Interviewer: A lone methionine sits on a helix in the binding site of our target, a DUF1652 domain-containing protein from Pseudomonas. The binder is an antibody Fv.

The target sequence is: MIAQAQLRRLIEQGFAPLACAFSTGADSTLTLRVYEPQSGRVDLVVTGINLRRLETEADVQAMIEELRYELQSNSINQLYLS

The starting design is: VH: QVQLVQSGAEVKKPGSSVKVSCKASGYTFSDGSISWVRQAPGQGLEYLGYIRIRIEAANYNDKFKGRVTITADKSTSTAYMELSSLRSEDTAVYYCARSDVYYGPFALDVWGQGTMVTVSS VL: DVVMTQSPLSLPVTLGQPASISCRSSQSIDPSNGNSSLYWFQQRPGQSPRRLIYKVSNRDSGVPDRFSGSGSGTDFTLKISRVEAEDVGVYYCMQKVLDTLTFGQGTKLEIK

Folding the sequences together gives this model.
Amino acid sequence: MIAQAQLRRLIEQGFAPLACAFSTGADSTLTLRVYEPQSGRVDLVVTGINLRRLETEADVQAMIEELRYELQSNSINQLYLS
Amino acid sequence: QVQLVQSGAEVKKPGSSVKVSCKASGYTFSDGSISWVRQAPGQGLEYLGYIRIRIEAANYNDKFKGRVTITADKSTSTAYMELSSLRSEDTAVYYCARSDVYYGPFALDVWGQGTMVTVSS
Amino acid sequence: DVVMTQSPLSLPVTLGQPASISCRSSQSIDPSNGNSSLYWFQQRPGQSPRRLIYKVSNRDSGVPDRFSGSGSGTDFTLKISRVEAEDVGVYYCMQKVLDTLTFGQGTKLEIK
Repeated sequence: MIAQAQLRRLIEQGFAPLACAFSTGADSTLTLRVYEPQSGRVDLVVTGINLRRLETEADVQAMIEELRYELQSNSINQLYLS
Repeated sequence: QVQLVQSGAEVKKPGSSVKVSCKASGYTFSDGSISWVRQAPGQGLEYLGYIRIRIEAANYNDKFKGRVTITADKSTSTAYMELSSLRSEDTAVYYCARSDVYYGPFALDVWGQGTMVTVSS
Repeated sequence: DVVMTQSPLSLPVTLGQPASISCRSSQSIDPSNGNSSLYWFQQRPGQSPRRLIYKVSNRDSGVPDRFSGSGSGTDFTLKISRVEAEDVGVYYCMQKVLDTLTFGQGTKLEIK
């Protein structure tokens, strides 16, 4: 199982230069907010992230890749995503 | 061809639970999301919640918090919605709808045929 | 919470005449922000809803060009340039903002 501190660092690195905010939901699920740090514009919210399904770094990278596609698919991608 | 096929009609007593299935075909199930929407007789559409399939991240309309559970089984390409503590006002047609990963969980581009759930004494 | 208000709720129209359905959101929708958008759905009698318009003004495949969507900010419109008999049904707007969906109340289009 991946440590939460490592999980958060991987997610933060995966969305740079956008920033990330994390909170714990009612069922110990993770909520992720991805935002533009200068304006505060929130570009993505993902609730209900099941930490039991994120067992390896590869699992976390697969999630990040999927969510980056969602950000890009919104057709207004002026974000500094590589 | 993308298709969502739902389980059949159900008649339930107040206080019980119902679990509706939504089987997907014609696309990579893990590359999308399934949303659940209901419609009481003669009424409008009401959003219940959704699940992002790959990461199994579910989110719910606060109105139904604590009564709705949305899950998915990747091995059978099937999503489920379970509503507990049923009341007569939960009588409705329940729809599943999907969104491609490229549009996020809310595009609702393909809909199931609907499942009538009737709650009566 | 976002509230979507449709007007009118009932729309009797003569065949061949134009129809216009308004949708107002309690929160601004910026189409340049990829995390908010406005959709239109049609539900014919006895059928599941069908998406007509995505991201304010884009018609889905197979949707006739007599349907058009427009608007910005809080005010959005679905227009049917010439109503046909097959257009009978209920039309819903829907707003997506981040991970939240909200439907309007619906507009019932009828042929008079």

How do they meet?

Designer: That methionine, Met63, lies against the heavy chain's CDR-H2, which also forms salt bridges with helical residues of the target. CDR-L3 rests along a strand, while CDR-H3 and CDR-L1 reach the stretch from Tyr69 to Asn74. Antibody residues carry H: or L:, target residues have no prefix, and numbering is sequential along each chain. Every structure here, and every verdict on whether a mutation strengthens, weakens or maintains binding, is computed rather than measured.

Interviewer: What happens with L:Ser32Asn and L:Gly34Ser, both in CDR-L1?

Designer: The pair is predicted to be neutral. The new serine settles against Asn74 and Ser75, where glycine only skims the surface, while position 32 stays peripheral. Elsewhere, H:Asn59 loses its hydrogen bond to Thr47. The starting design remains the baseline, the best so far, on which each new design is built.

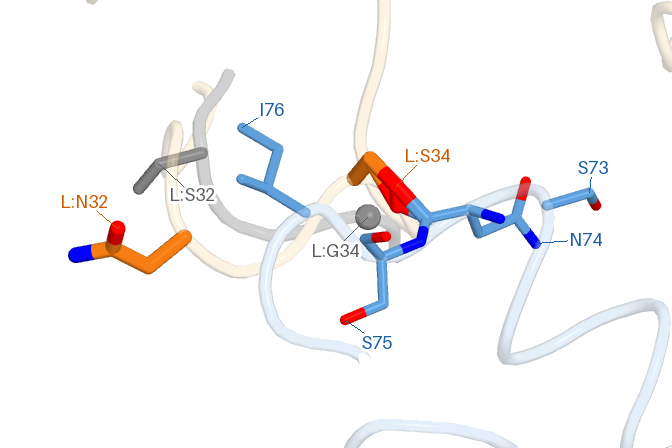
L:Gly34Ser and L:Ser32Asn beside Ser73 to Ile76, with old side chains gray, new ones orange and target residues blue. Throughout, dashed lines are the polar contacts of just the one model drawn; the text counts only contacts that most of the models share.

Interviewer: And H:Val101Pro in CDR-H3, together with L:Asn35Gly in CDR-L1?

Designer: Neutral is again the prediction. Valine and proline both just brush the helix near Glu70. Glycine gives up the asparagine's hydrogen bonds to Asn74 and the Asp43 backbone, so those bonds may be worth little overall.

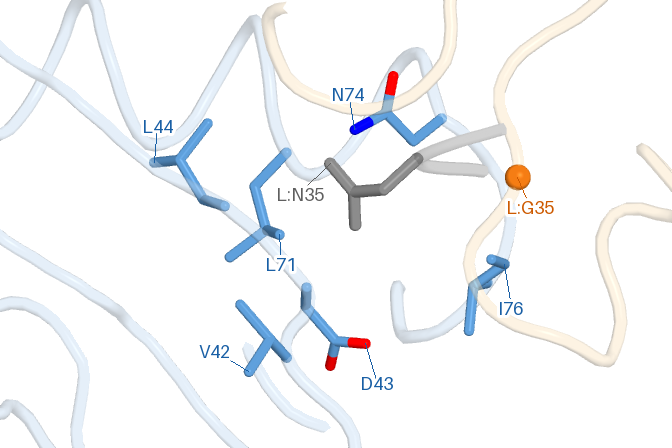
L:Asn35Gly with target residues including Asp43, Asn74 and Ile76.

Interviewer: What about H:Arg54Glu in CDR-H2?

Designer: It is predicted to be strongly deleterious. Arginine lies against Glu66 and forms a salt bridge with it. Glutamate would put like charges face to face, a plausible cause, though the variant cannot be placed reliably on the target.

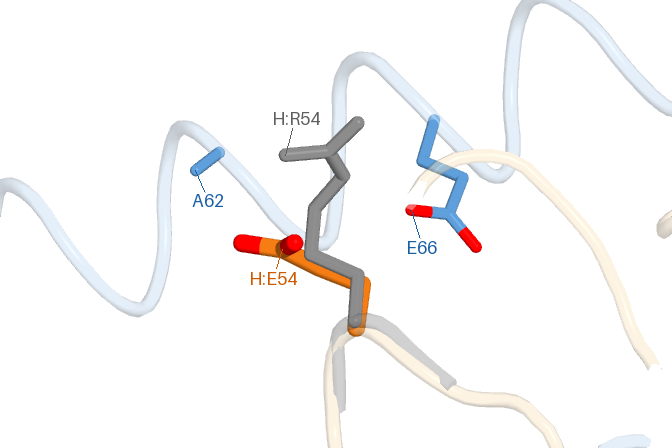
H:Arg54Glu laid onto the earlier design's pose, beside Ala62 and Glu66.

Interviewer: How does L:Asp99Trp in CDR-L3 fare?

Designer: This too comes out as strongly deleterious in the prediction. Aspartate touches Val45 and hydrogen-bonds to Thr47. No trustworthy pose emerges with tryptophan, so I can only infer that its bulky ring fits poorly where a small hydrogen-bond acceptor sits.

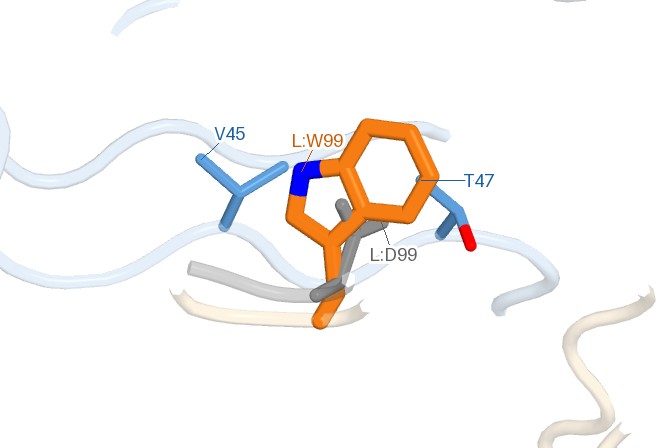
L:Asp99Trp beside Val45 and Thr47.

Interviewer: And next door, L:Leu98Val?

Designer: That is predicted to be deleterious. Leucine spans Val42 and Val45, whereas the shorter valine keeps only Val45. Both side chains are hydrophobic, so reach is probably the difference. H:Arg54 picks up contact with Ala62, but the design still falls behind.

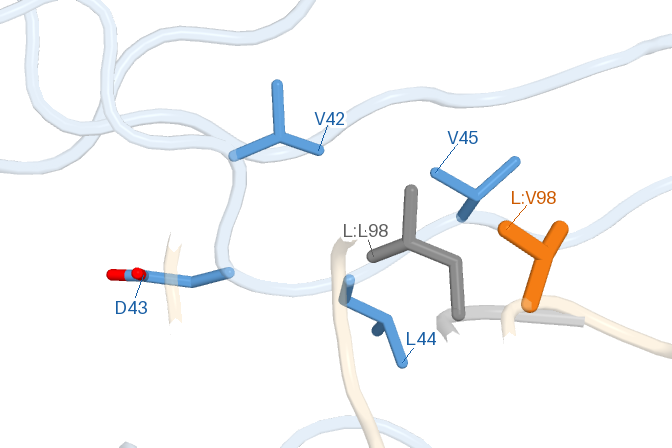
L:Leu98Val with Val42, Asp43, Leu44 and Val45.

Interviewer: What comes of combining H:Arg54Asn and L:Asn35Val?

Designer: A strongly deleterious effect is predicted, with no dependable pose. Uncharged asparagine cannot keep the salt bridge to Glu66, and valine cannot make side-chain hydrogen bonds to Asp43 or Asn74. The earlier result at H:Arg54 makes me suspect the lost arginine, but this design doesn't separate the mutations.

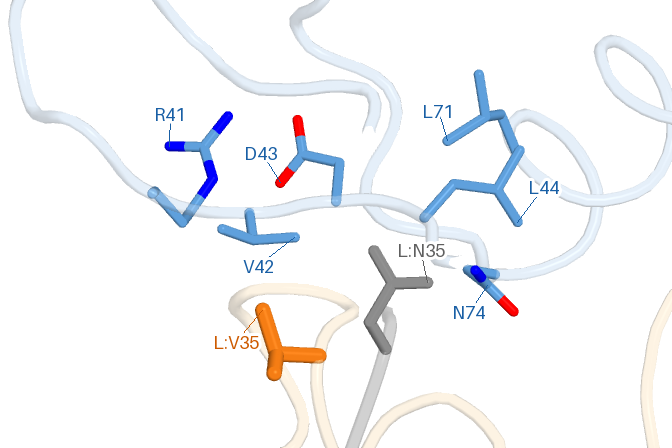
L:Asn35Val laid onto the earlier design's pose, near Arg41 to Leu44, Leu71 and Asn74.

Interviewer: What does L:Asn35Gly do by itself?

Designer: Alone, it is predicted to be neutral. The hydrogen bonds to Asp43 and Asn74 disappear, leaving a faint touch on Asn74. Polar groups must shed water to bond with each other, which may be why these bonds bring so little net benefit.

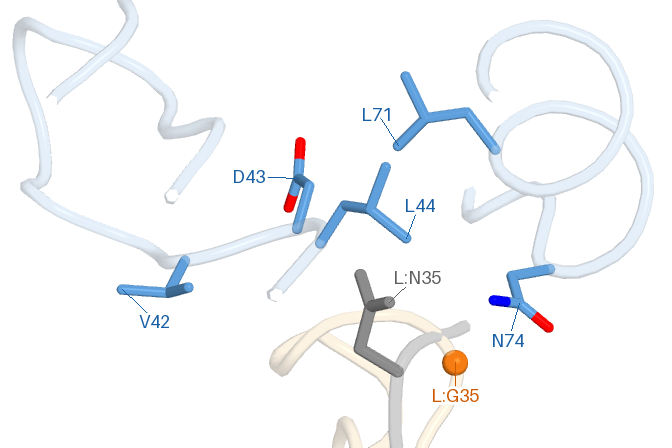
L:Asn35Gly near Val42, Asp43, Leu44, Leu71 and Asn74.

Interviewer: And H:Tyr103Leu in CDR-H3?

Designer: The prediction is neutral. Either side chain merely grazes Ser73, so the aromatic ring seems to do little at the interface.

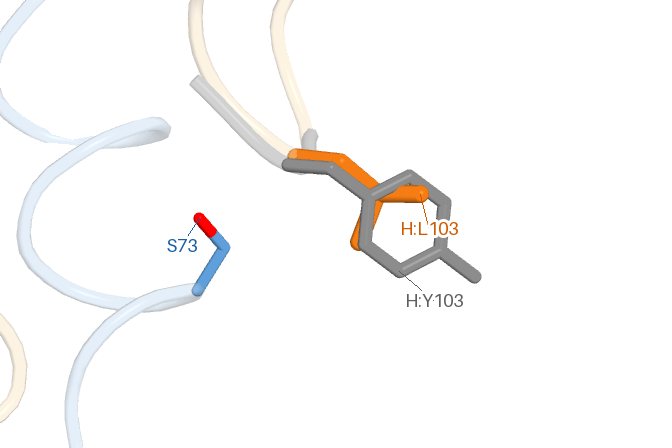
H:Tyr103Leu beside Ser73.

Interviewer: How about H:Ser30Thr in CDR-H1?

Designer: It is expected to be neutral as well. Serine has no consistent contact with the target, and threonine only just reaches Glu66. The extra methyl group probably lies too far out to matter.

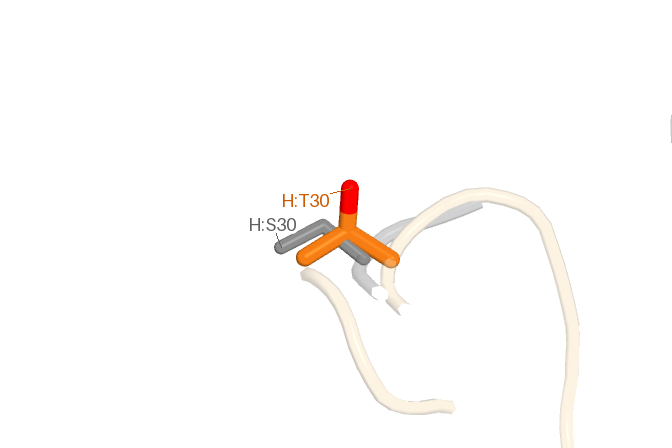
H:Ser30Thr, with no target residue close enough to be drawn.

Interviewer: What if a side chain goes altogether, as in H:Tyr103Gly?

Designer: That design is also predicted to be neutral. The fleeting contact with Ser73 goes, and H:Arg54 gains contact with Ala62. With tyrosine, leucine and glycine performing alike, this position looks permissive. The baseline is still the starting design.

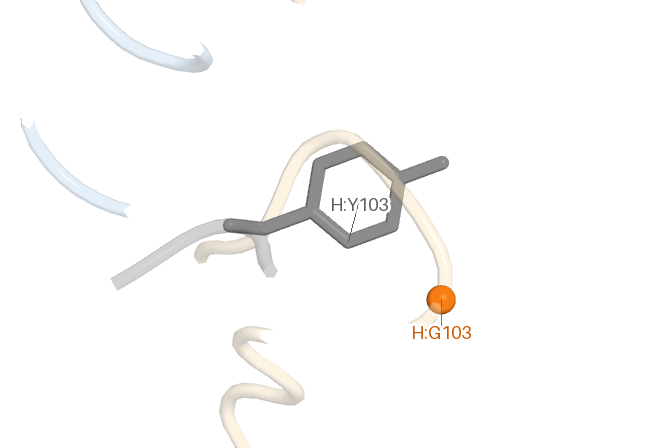
H:Tyr103Gly with the old binder laid onto the new pose and no target residue near enough to draw.

Interviewer: What about H:Ile55Phe in CDR-H2?

Designer: This mutation is predicted to be beneficial, and the design becomes the baseline. Isoleucine contacts only Met63, while phenylalanine also reaches Val46 on the strand and Leu67 on the helix. Together these form a hydrophobic patch, and the larger ring probably buries more of it. Neighbouring H:Arg54 also meets Ala62, but that contact appears in neutral and deleterious designs too, so it is unlikely to explain the gain.

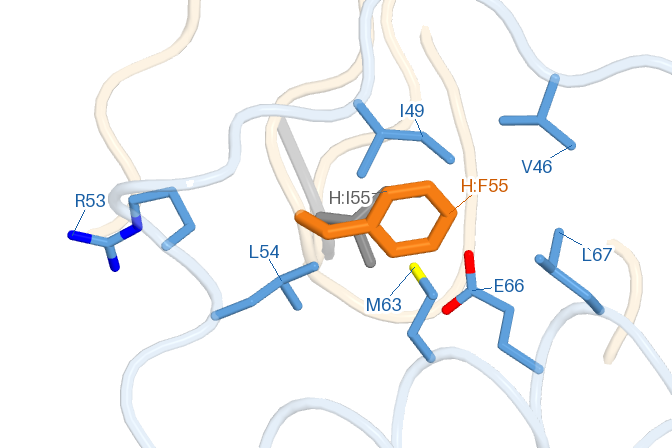
H:Ile55Phe among target residues including Val46, Ile49, Met63 and Leu67.

Interviewer: On that baseline, what do H:Tyr102Met, L:Ser32Asn and L:Leu98Ser do?

Designer: Together they are predicted to be deleterious, so none is kept. Methionine retains the tyrosine's contact with Tyr69 and adds Glu66, and asparagine leans on Ile76. Serine, however, holds only Val45, where leucine also covers Val42 and Leu44. That echoes L:Leu98Val and makes lost hydrophobic coverage the likeliest cause, although it isn't isolated here.

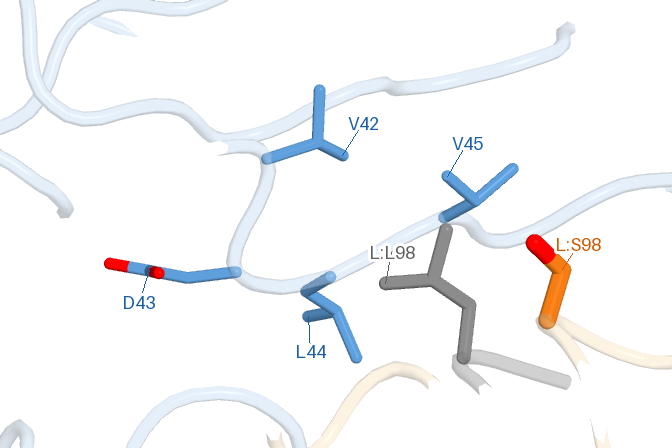
L:Leu98Ser beside Val42, Asp43, Leu44 and Val45.

Interviewer: And L:Ser32Gly with L:Asn35Gly?

Designer: The prediction is beneficial, and both enter the baseline. The contacts don't explain it. Position 32 still only skims Ile76, position 35 loses its contact with Asp43 and the hydrogen bond it makes in this background to the Val42 backbone, and H:Asn59 sits less closely against Thr47. Glycines might let CDR-L1 relax, but that is conjecture. L:Asn35Gly alone is neutral in the starting design, and neither mutation can take sole credit here.

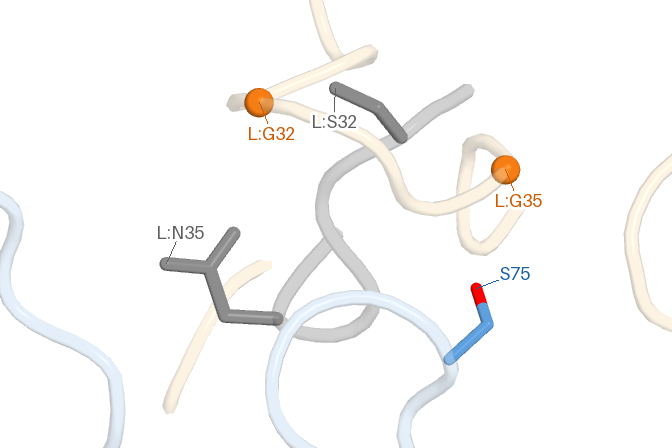
L:Asn35Gly and L:Ser32Gly near Ser75, with the old binder laid onto the new pose.

Interviewer: How does L:Lys96Arg in CDR-L3 compare?

Designer: It is predicted to be neutral, so lysine stays. Lysine has no stable target contact, whereas arginine forms a salt bridge with Glu70 and a hydrogen bond to Asn74. Meanwhile L:Leu98 loses contact with Leu44. That loss, or the cost of taking charges out of water, may offset the new interactions.

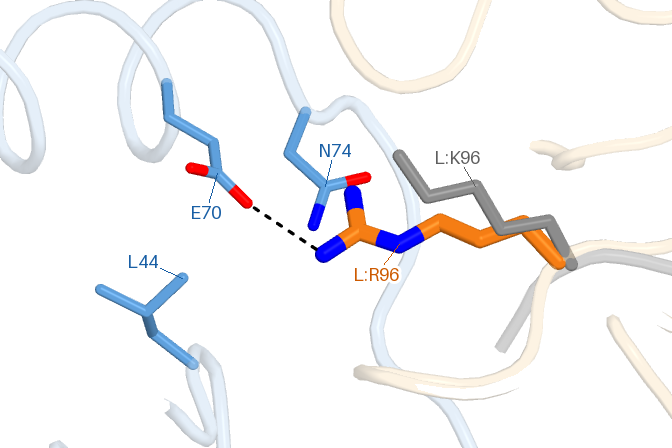
L:Lys96Arg with Leu44, Glu70 and Asn74.

Interviewer: What about H:Tyr102Arg and H:Phe106Glu in CDR-H3, plus L:Leu98Phe?

Designer: The combination is neutral in the prediction and isn't carried forward. Arginine only brushes Tyr69, where tyrosine rests against both it and Glu66, and glutamate loses the marginal contacts of H:Phe106. In the light chain, phenylalanine covers Val42 through Val45 just as leucine does. This fits a preference for a large hydrophobic side chain there, though opposing effects could be cancelling.

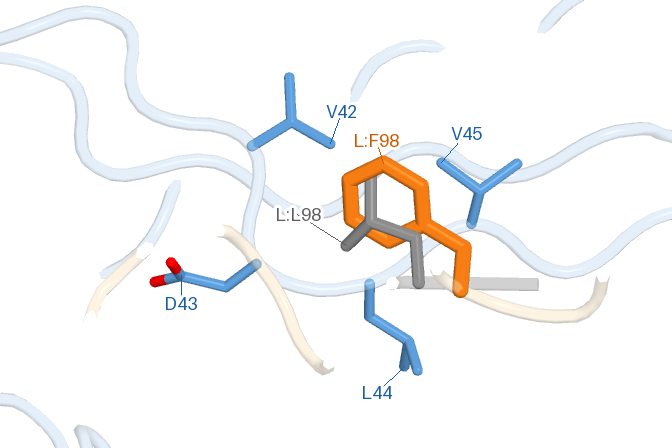
L:Leu98Phe alongside Val42 to Val45.

Interviewer: What happens with H:Ala58Thr in CDR-H2, L:Gly32Ser and L:Asp99Glu?

Designer: This design is predicted to be beneficial and becomes the baseline. Aspartate touches only Val45 in the preceding baseline. Glutamate, one methylene longer, lies along Val45, Val46 and Thr47 and hydrogen-bonds to both the side chain and backbone of Thr47. H:Thr58 uses its backbone to bond with Thr47 and the Gly48 backbone, residues that alanine hardly meets, and H:Phe55 gains contact with Ile49. The restored L:Ser32 merely grazes Arg41. A closer fit around Thr47 is the plausible reason, but the credit belongs to the set.

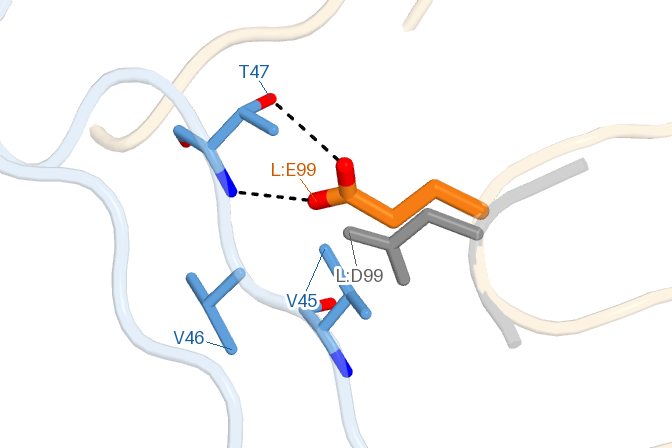
L:Asp99Glu beside Val45, Val46 and Thr47.

Interviewer: And H:Arg54Ser with H:Phe55Thr?

Designer: They are predicted to be strongly deleterious, leaving the baseline unchanged. There, arginine contacts Ala62 and pairs with Glu66, while phenylalanine covers Ile49, Met63 and Leu67. Short polar side chains would presumably sacrifice both charge pairing and hydrophobic burial, though the variant's pose is too uncertain to show it.

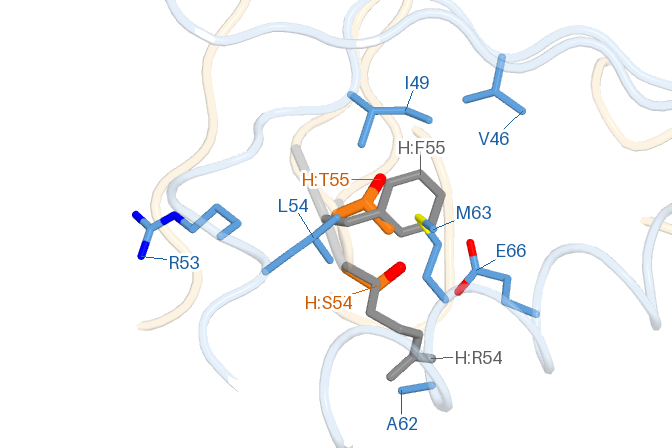
H:Phe55Thr and H:Arg54Ser laid onto the earlier design's pose, near target residues including Ile49, Ala62, Met63 and Glu66.

Interviewer: Which design comes out best overall?

Designer: The one carrying H:Ile55Phe, H:Ala58Thr, L:Asn35Gly and L:Asp99Glu, with L:Ser32 back as it is at the start. It is predicted to be far better than the starting design, and its interface is modelled with confidence.

Its sequence is: VH: QVQLVQSGAEVKKPGSSVKVSCKASGYTFSDGSISWVRQAPGQGLEYLGYIRIRFEATNYNDKFKGRVTITADKSTSTAYMELSSLRSEDTAVYYCARSDVYYGPFALDVWGQGTMVTVSS VL: DVVMTQSPLSLPVTLGQPASISCRSSQSIDPSNGGSSLYWFQQRPGQSPRRLIYKVSNRDSGVPDRFSGSGSGTDFTLKISRVEAEDVGVYYCMQKVLETLTFGQGTKLEIK

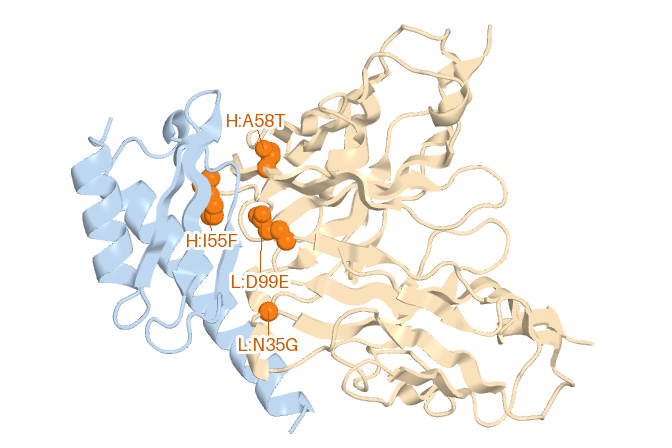
The whole final complex, with the target pale blue, the binder pale orange and side chains that differ from the start as orange spheres.

Interviewer: So what does this target want from a binder?

Designer: In CDR-H2, the predictions favor a positive charge beside a large hydrophobic ring: H:Arg54 facing Glu66, and H:Phe55 covering Ile49, Met63 and Leu67. Flanking salt bridges join H:Arg52 to Glu70 and H:Glu56 to Arg53, although no design tests them.

Along the strand, they favor a hydrophobic side chain with the reach of L:Leu98 to cover Val42, Leu44 and Val45, and phenylalanine appears tolerated there. Around Thr47 and Gly48 they favor hydrogen-bond partners, supplied by L:Glu99 and the backbone of H:Thr58, whose separate contributions are unknown.

They disfavor reversing or removing the charge opposite Glu66, shortening L:Leu98, putting tryptophan at light-chain position 99, and replacing the arginine and phenylalanine pair with small polar residues. Peripheral positions such as H:Ser30 and H:Tyr103 tolerate the mutations tried, and extra polar contacts near Asn74 bring no predicted gain. The predictions reward fitting the Met63 patch and the neighbouring strand while keeping Glu66 paired.